# Side-chain substitutions in a minibinder against a Nocardioides DUF4240 protein

The target was a DUF4240 domain-containing protein from unclassified Nocardioides, possibly represented here by a single domain.

Target sequence: MERSCSGGATDGDRRQAHALKRALAGLDADEVADFHRTLVRVSRTLYTREIAGEADALCLPGLGLGDDLFTDFRSWVIAHGQAAYDGVRADPSLLAAFPDIERGCGRGEPFGEAALDVYLRKTGRTAARSGLPVLEPSRPPKA

Starting binder sequence: MTKLEKKIEKLRKLYDEGKKDDMFAEIDDNVEEFKDNKKSIKKLLIAFLEIMDKPQLAEPFKKKLQ

Co-folded model of the target and the binder:
Amino acid sequence: MERSCSGGATDGDRRQAHALKRALAGLDADEVADFHRTLVRVSRTLYTREIAGEADALCLPGLGLGDDLFTDFRSWVIAHGQAAYDGVRADPSLLAAFPDIERGCGRGEPFGEAALDVYLRKTGRTAARSGLPVLEPSRPPKA
Amino acid sequence: MTKLEKKIEKLRKLYDEGKKDDMFAEIDDNVEEFKDNKKSIKKLLIAFLEIMDKPQLAEPFKKKLQ
Repeated sequence: MERSCSGGATDGDRRQAHALKRALAGLDADEVADFHRTLVRVSRTLYTREIAGEADALCLPGLGLGDDLFTDFRSWVIAHGQAAYDGVRADPSLLAAFPDIERGCGRGEPFGEAALDVYLRKTGRTAARSGLPVLEPSRPPKA
Repeated sequence: MTKLEKKIEKLRKLYDEGKKDDMFAEIDDNVEEFKDNKKSIKKLLIAFLEIMDKPQLAEPFKKKLQ
């Protein structure tokens, strides 16, 4: 009954991330970094105790998500579009109605990592070496 | 209508018809076609993000088209 919702990225998820990476690769490294900073800022608006609690309950009831999986989950929410993102921010209980929620918890990784993958390829530098923010915050989520 | 604008219109139609995988493949072809024109690549990326309902992620690129 209680199944893991940590399904891996689908072919569609990977194709979306690939298309994004192809377009970003055509830009300057600074522009790729700007996209990444924007994604991090947007991702951090979902880093709340309420959203974490909903994600835990939906994805791994009783166990909860670790930091890496919650990071991927937030990227997955963002990948649904701004209307879905805005709705979840206003009312985290809407997460229960997301299509494929039981398979969604790990699906955001390709989308979430796309810009850093491109940046590393273009510059040879990681986020840490370049002073870029990371998607996984170092502090606990706020209420 | 420019060639790029026709490409963007096709992307929007593919998305509206539920053919997301075809749209992703079309993006790949468009990026290759315009790879030497950063302004065109930015317009494609903005269009892709807006079609996918992610306009807030496109904001850094809109400023740089000025």

All structures and effects on binding were computed, and none was measured experimentally.

## The binder's helical face

Substituting proline 60 to glutamate in binder helix 4 greatly reduced predicted binding relative to the starting design, which served as the baseline. Pro60 had rested against the target's Asp34 and Thr38, whereas the mutant could not be placed on the target with confidence. A carboxylate beside Asp34 may have been repelled, although losing proline's backbone constraint could also have mattered.

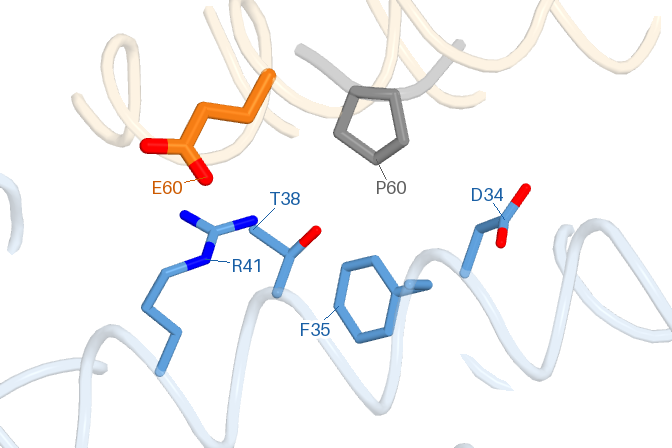
Proline 60 to glutamate, overlaid on the earlier pose near target Asp34, Phe35, Thr38 and Arg41, with the old side chain gray, the new one orange and target residues blue. The close-ups each come from a single predicted structure, whose polar contacts are dashed; the description keeps to bonds found in a majority of the models.

Changing valine 31 to glutamate in helix 2 left predicted binding essentially unchanged, and valine was retained. Val31 had packed against the target's Arg22 and Ala23; the glutamate formed a salt bridge with Arg22 and touched Ala25 and Gly26. The binder's Glu32 meanwhile lost its own bridge to Arg22, so one ion pair probably just replaced another.

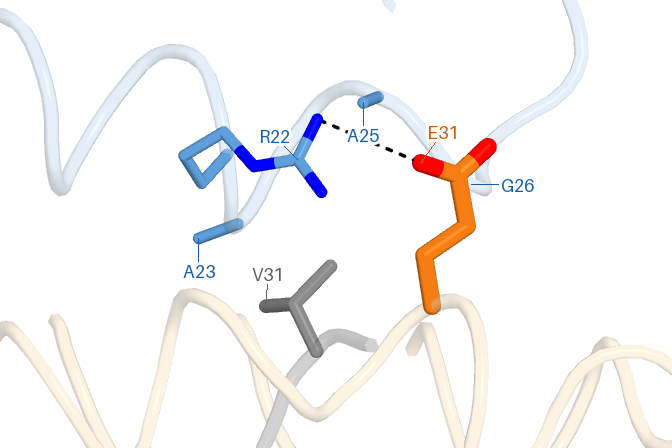
Valine 31 to glutamate, with target Arg22, Ala23, Ala25 and Gly26.

The phenylalanine 24 to aspartate mutant, also in helix 2, ranked far lower. The ring had covered the target's Arg15, Gln16 and Ala19. Aspartate still touched Arg15 and Gln16 and hydrogen-bonded to the Gln16 backbone, but no longer reached Ala19. A small charged group was apparently a poor replacement for a broad nonpolar surface.

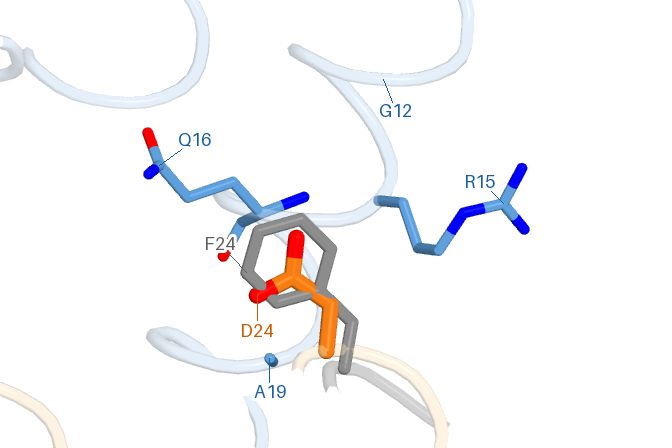
Phenylalanine 24 to aspartate, with target Gly12, Arg15, Gln16 and Ala19.

In helix 3, leucine 49 to lysine was predicted to weaken binding severely. Leu49 had lain against the target's Phe35, and no reliable binding geometry emerged for the mutant. Burying a charge beside that aromatic ring would probably be costly.

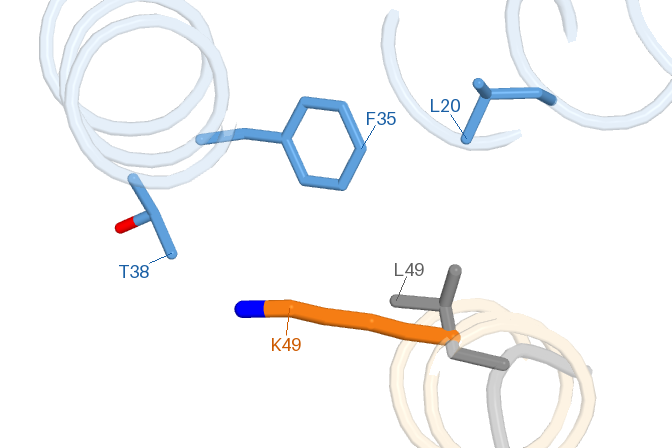
Leucine 49 to lysine, overlaid on the earlier pose near target Leu20, Phe35 and Thr38.

Predicted affinity was much lower after substituting glutamine 56 to glutamate in helix 4. Gln56 had packed on the target's Val42, Gln82 and Tyr85, with its backbone hydrogen-bonded to Gln82. Glutamate kept the Val42 contact and that bond, and added a salt bridge to Arg41 and further hydrogen bonding to Gln82, but lost its packing on Gln82 and Tyr85. The new polar contacts may not have repaid the lost packing and the cost of desolvating a charge.

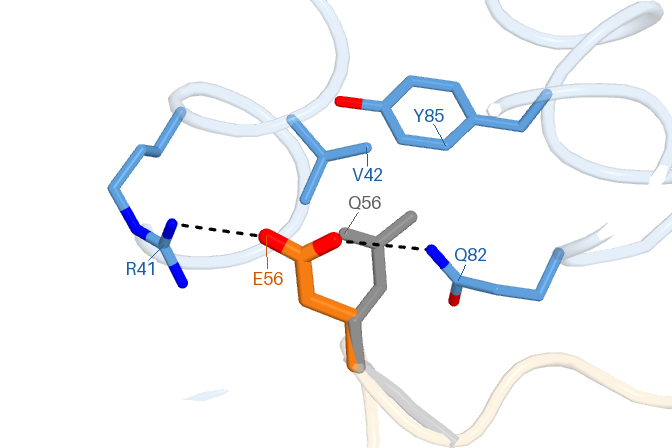
Glutamine 56 to glutamate, with target Arg41, Val42, Gln82 and Tyr85.

## The binder loop and the surroundings of target Phe35

Substituting leucine 57 to phenylalanine in helix 4 improved predicted binding, and this mutant became the baseline. Leucine had contacted the target's Phe35, Leu39 and Phe111; phenylalanine kept Phe35 and Leu39 and reached Thr38 and Ile78 in place of Phe111. The larger ring probably filled this hydrophobic pocket more completely. The gain came even though the binder's Gln56 lost contact with Tyr85, and its Pro60 with Asp34 and Thr38.

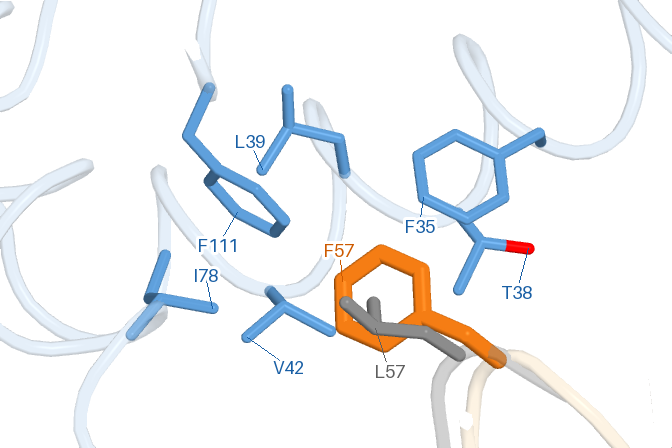
Leucine 57 to phenylalanine, with target Phe35, Thr38, Leu39, Val42, Ile78 and Phe111.

With aspartate 53 to glutamate, in the loop between helices 3 and 4, the binder was predicted to bind more weakly than the new baseline. Asp53 had packed on the target's Gly81 and Gln82 and hydrogen-bonded to the backbone of Gln82 and Ala83. Only the bond between the two main chains, at Gln82, survived. Aspartate seemed to cap the start of a target helix, an arrangement that an extra methylene group could spoil despite the identical charge.

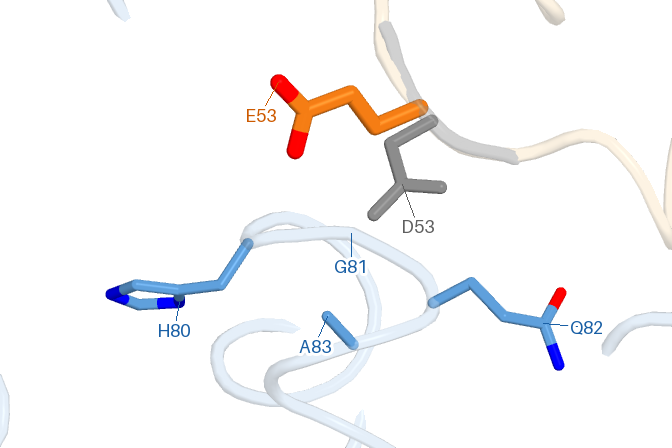
Aspartate 53 to glutamate, with target His80, Gly81, Gln82 and Ala83.

Changing phenylalanine 48 to threonine in helix 3 reduced predicted binding. The ring had packed against the target's Ala19 and Leu20, whereas threonine made no persistent contact, and the binder's Gln56 also lost touch with Val42. The short side chain presumably left a nonpolar patch uncovered.

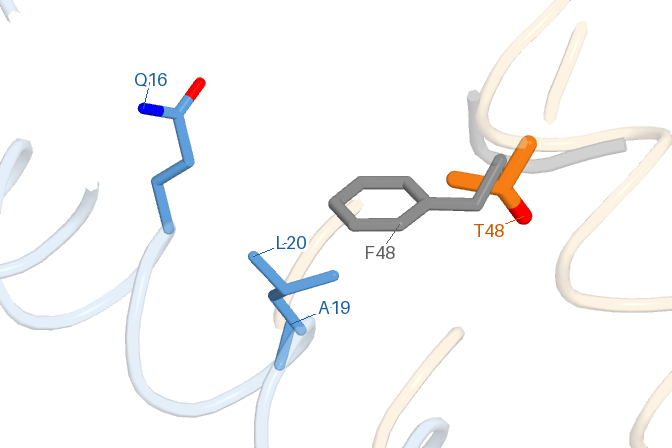
Phenylalanine 48 to threonine, with target Gln16, Ala19 and Leu20.

Shortening glutamine 56 to asparagine lowered predicted affinity sharply. Asparagine hydrogen-bonded to the target's Gln82 but gave up the packing that glutamine had made on Val42 and Gln82. Together with the glutamate mutant, this suggested that the site needed both glutamine's length and its neutral amide.

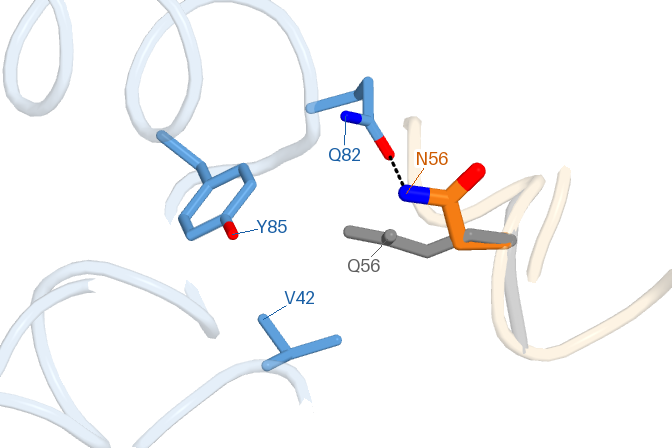
Glutamine 56 to asparagine, with target Val42, Gln82 and Tyr85.

The methionine 52 to tyrosine substitution, at the end of helix 3, was predicted to weaken binding greatly. Methionine had only grazed the target's Gln16 and Gly81, and tyrosine packed on Gln16. These contacts did not explain the loss, though a rigid ring might have been hard to accommodate beside the loop.

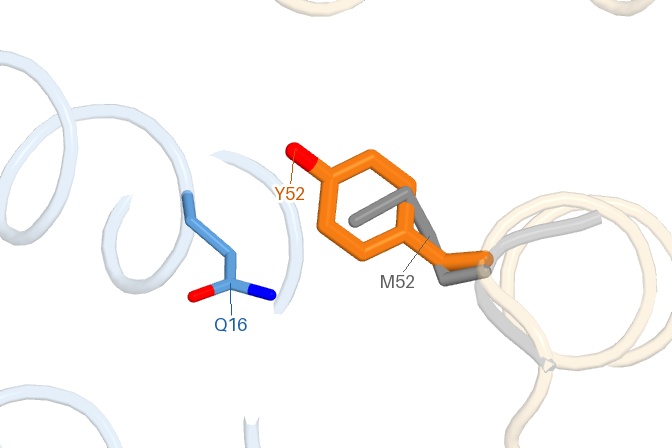
Methionine 52 to tyrosine, with target Gln16.

Substituting aspartate 53 to leucine gave a mutant that ranked far below the baseline. Leucine packed on the target's Ala79 and Phe111 and made none of aspartate's hydrogen bonds to Gln82 and Ala83. The binder's neighboring Lys54 lost its packing and hydrogen bond to Ala79 and touched Tyr85 instead. As with glutamate, the likely cause was loss of the loop's polar anchoring, which new hydrophobic contacts did not offset.

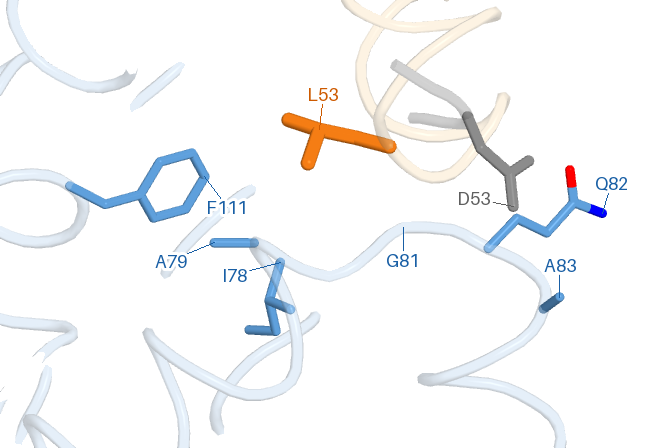
Aspartate 53 to leucine, with target Ile78, Ala79, Gly81, Gln82, Ala83 and Phe111.

Predicted binding was greatly reduced by leucine 49 to isoleucine. In place of leucine's contact with the target's Phe35, the mutant yielded no dependable pose. Because this isomer is equally nonpolar, charge alone could not account for both results at this position. Leucine's shape probably mattered too, since isoleucine branches closer to the backbone and suits a helix less well.

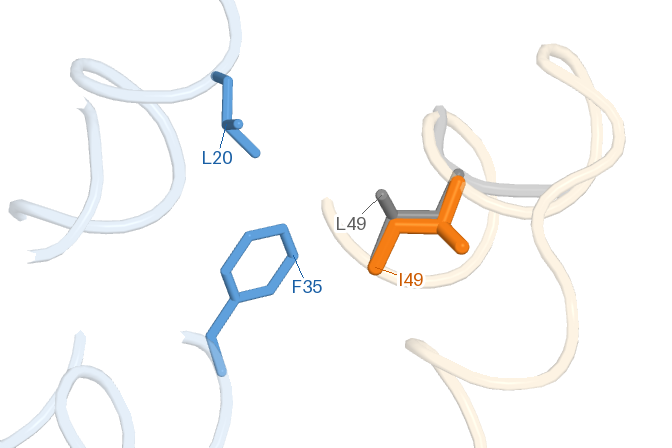
Leucine 49 to isoleucine, overlaid on the earlier pose near target Leu20 and Phe35.

## Contacts along target residues 15 to 31

The leucine 45 to threonine mutant, in helix 3, ranked about level with the baseline and was not carried forward. Both side chains touched the target's Ala23. The binder's Val31 and Ile41 lost contact with that alanine, while its Pro60 regained Asp34. A smaller, more polar residue evidently sufficed for this modest contact.

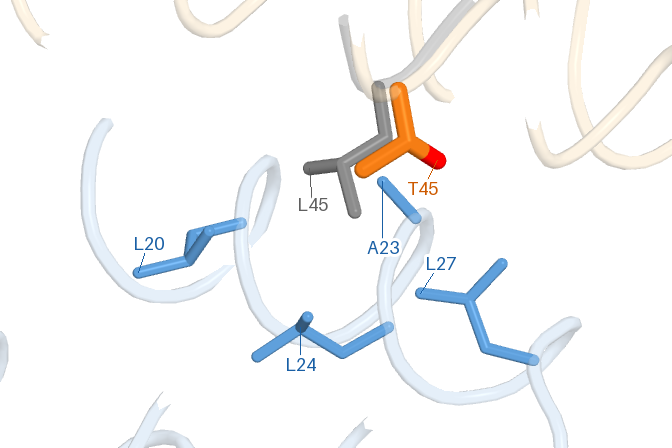
Leucine 45 to threonine, with target Leu20, Ala23, Leu24 and Leu27.

One turn earlier, isoleucine 41 to methionine made no appreciable difference to predicted affinity, so isoleucine stayed. Methionine kept the contacts with the target's Ala23 and Gly26 but lost Leu27, which the binder's Leu45 now reached along with Leu24. The packing appeared to have been redistributed without net benefit.

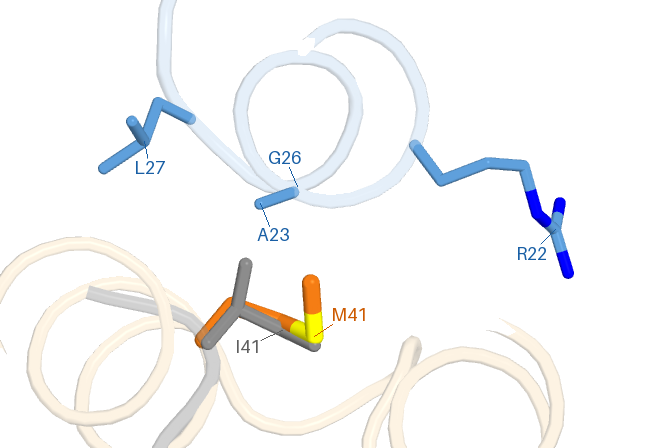
Isoleucine 41 to methionine, with target Arg22, Ala23, Gly26 and Leu27.

Substituting lysine 42 to arginine in helix 3 was predicted to strengthen binding, and the mutant, which also carried Phe57, became the baseline. Arginine preserved lysine's contact with the target's Leu27 and its salt bridge to Glu31, and additionally packed against Glu31. The binder's Lys38 gained contact with Leu27, and its Lys64 switched salt-bridge partner from Asp34 to Asp30. The broad guanidinium group may have fitted this acidic edge better than an amine.

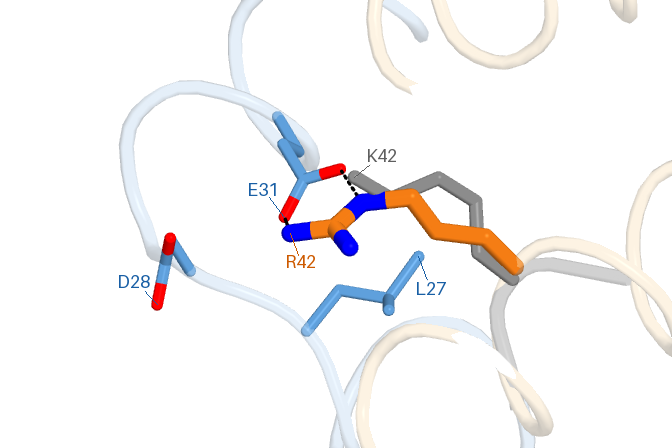
Lysine 42 to arginine, with target Leu27, Asp28 and Glu31.

Predicted binding was effectively unchanged by phenylalanine 24 to tyrosine, which was not adopted. Tyrosine kept the packing on the target's Arg15, Gln16 and Ala19 and added a hydrogen bond to Gln16. Read alongside the aspartate mutant, this implied that the ring mattered more than hydrogen bonding.

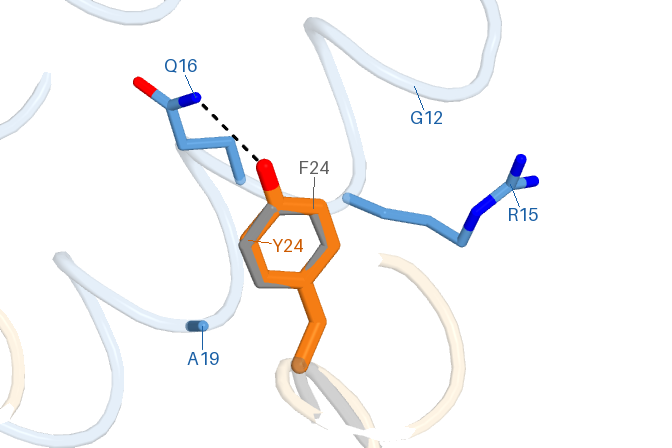
Phenylalanine 24 to tyrosine, with target Gly12, Arg15, Gln16 and Ala19.

The lysine 38 to phenylalanine mutant, in helix 3, was predicted to bind more weakly. Lysine had packed on the target's Leu27 and Asp28 and formed a salt bridge with Asp28. The ring touched Gly26 and Asp28 but could not pair with the charge, and the binder's Lys64 also lost its bridge to Asp30. This acidic region therefore seemed better served by a cation.

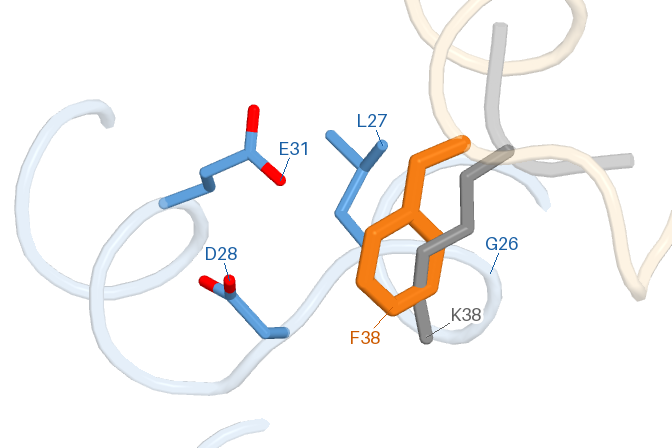
Lysine 38 to phenylalanine, with target Gly26, Leu27, Asp28 and Glu31.

## The interface as a whole

The best design combined leucine 57 to phenylalanine with lysine 42 to arginine. It ranked higher than the starting design, and its interface was modelled with confidence.

Final binder sequence: MTKLEKKIEKLRKLYDEGKKDDMFAEIDDNVEEFKDNKKSIRKLLIAFLEIMDKPQFAEPFKKKLQ

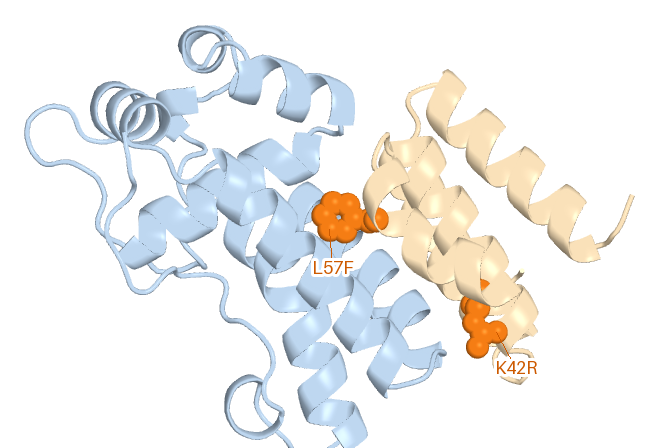
The final complex, with the target pale blue, the binder pale orange and the side chains that differ from the start shown as orange spheres.

The predictions favored a closely fitted hydrophobic center, with binder Phe57 in the pocket formed by the target's Phe35, Leu39 and Ile78, and leucine specifically at binder position 49. They favored aromatic rings at positions 24 and 48, over the target's Ala19 and its neighbors. Near the target's Gln82, they preferred the exact lengths and polar groups of binder Asp53 and Gln56. At the acidic edge they favored positive charges, with binder Arg42 facing Glu31 and Lys38 facing Asp28.

Binder positions 31, 41 and 45 tolerated the alternatives tested without predicted gain. The results argued against charged residues at positions 24, 49, 56 and 60, against replacing Met52 with tyrosine, and against assuming that a chemically similar residue would be harmless at 49, 53 or 56. A new salt bridge or hydrogen bond brought no predicted benefit where it displaced an existing ion pair or came at the expense of packing.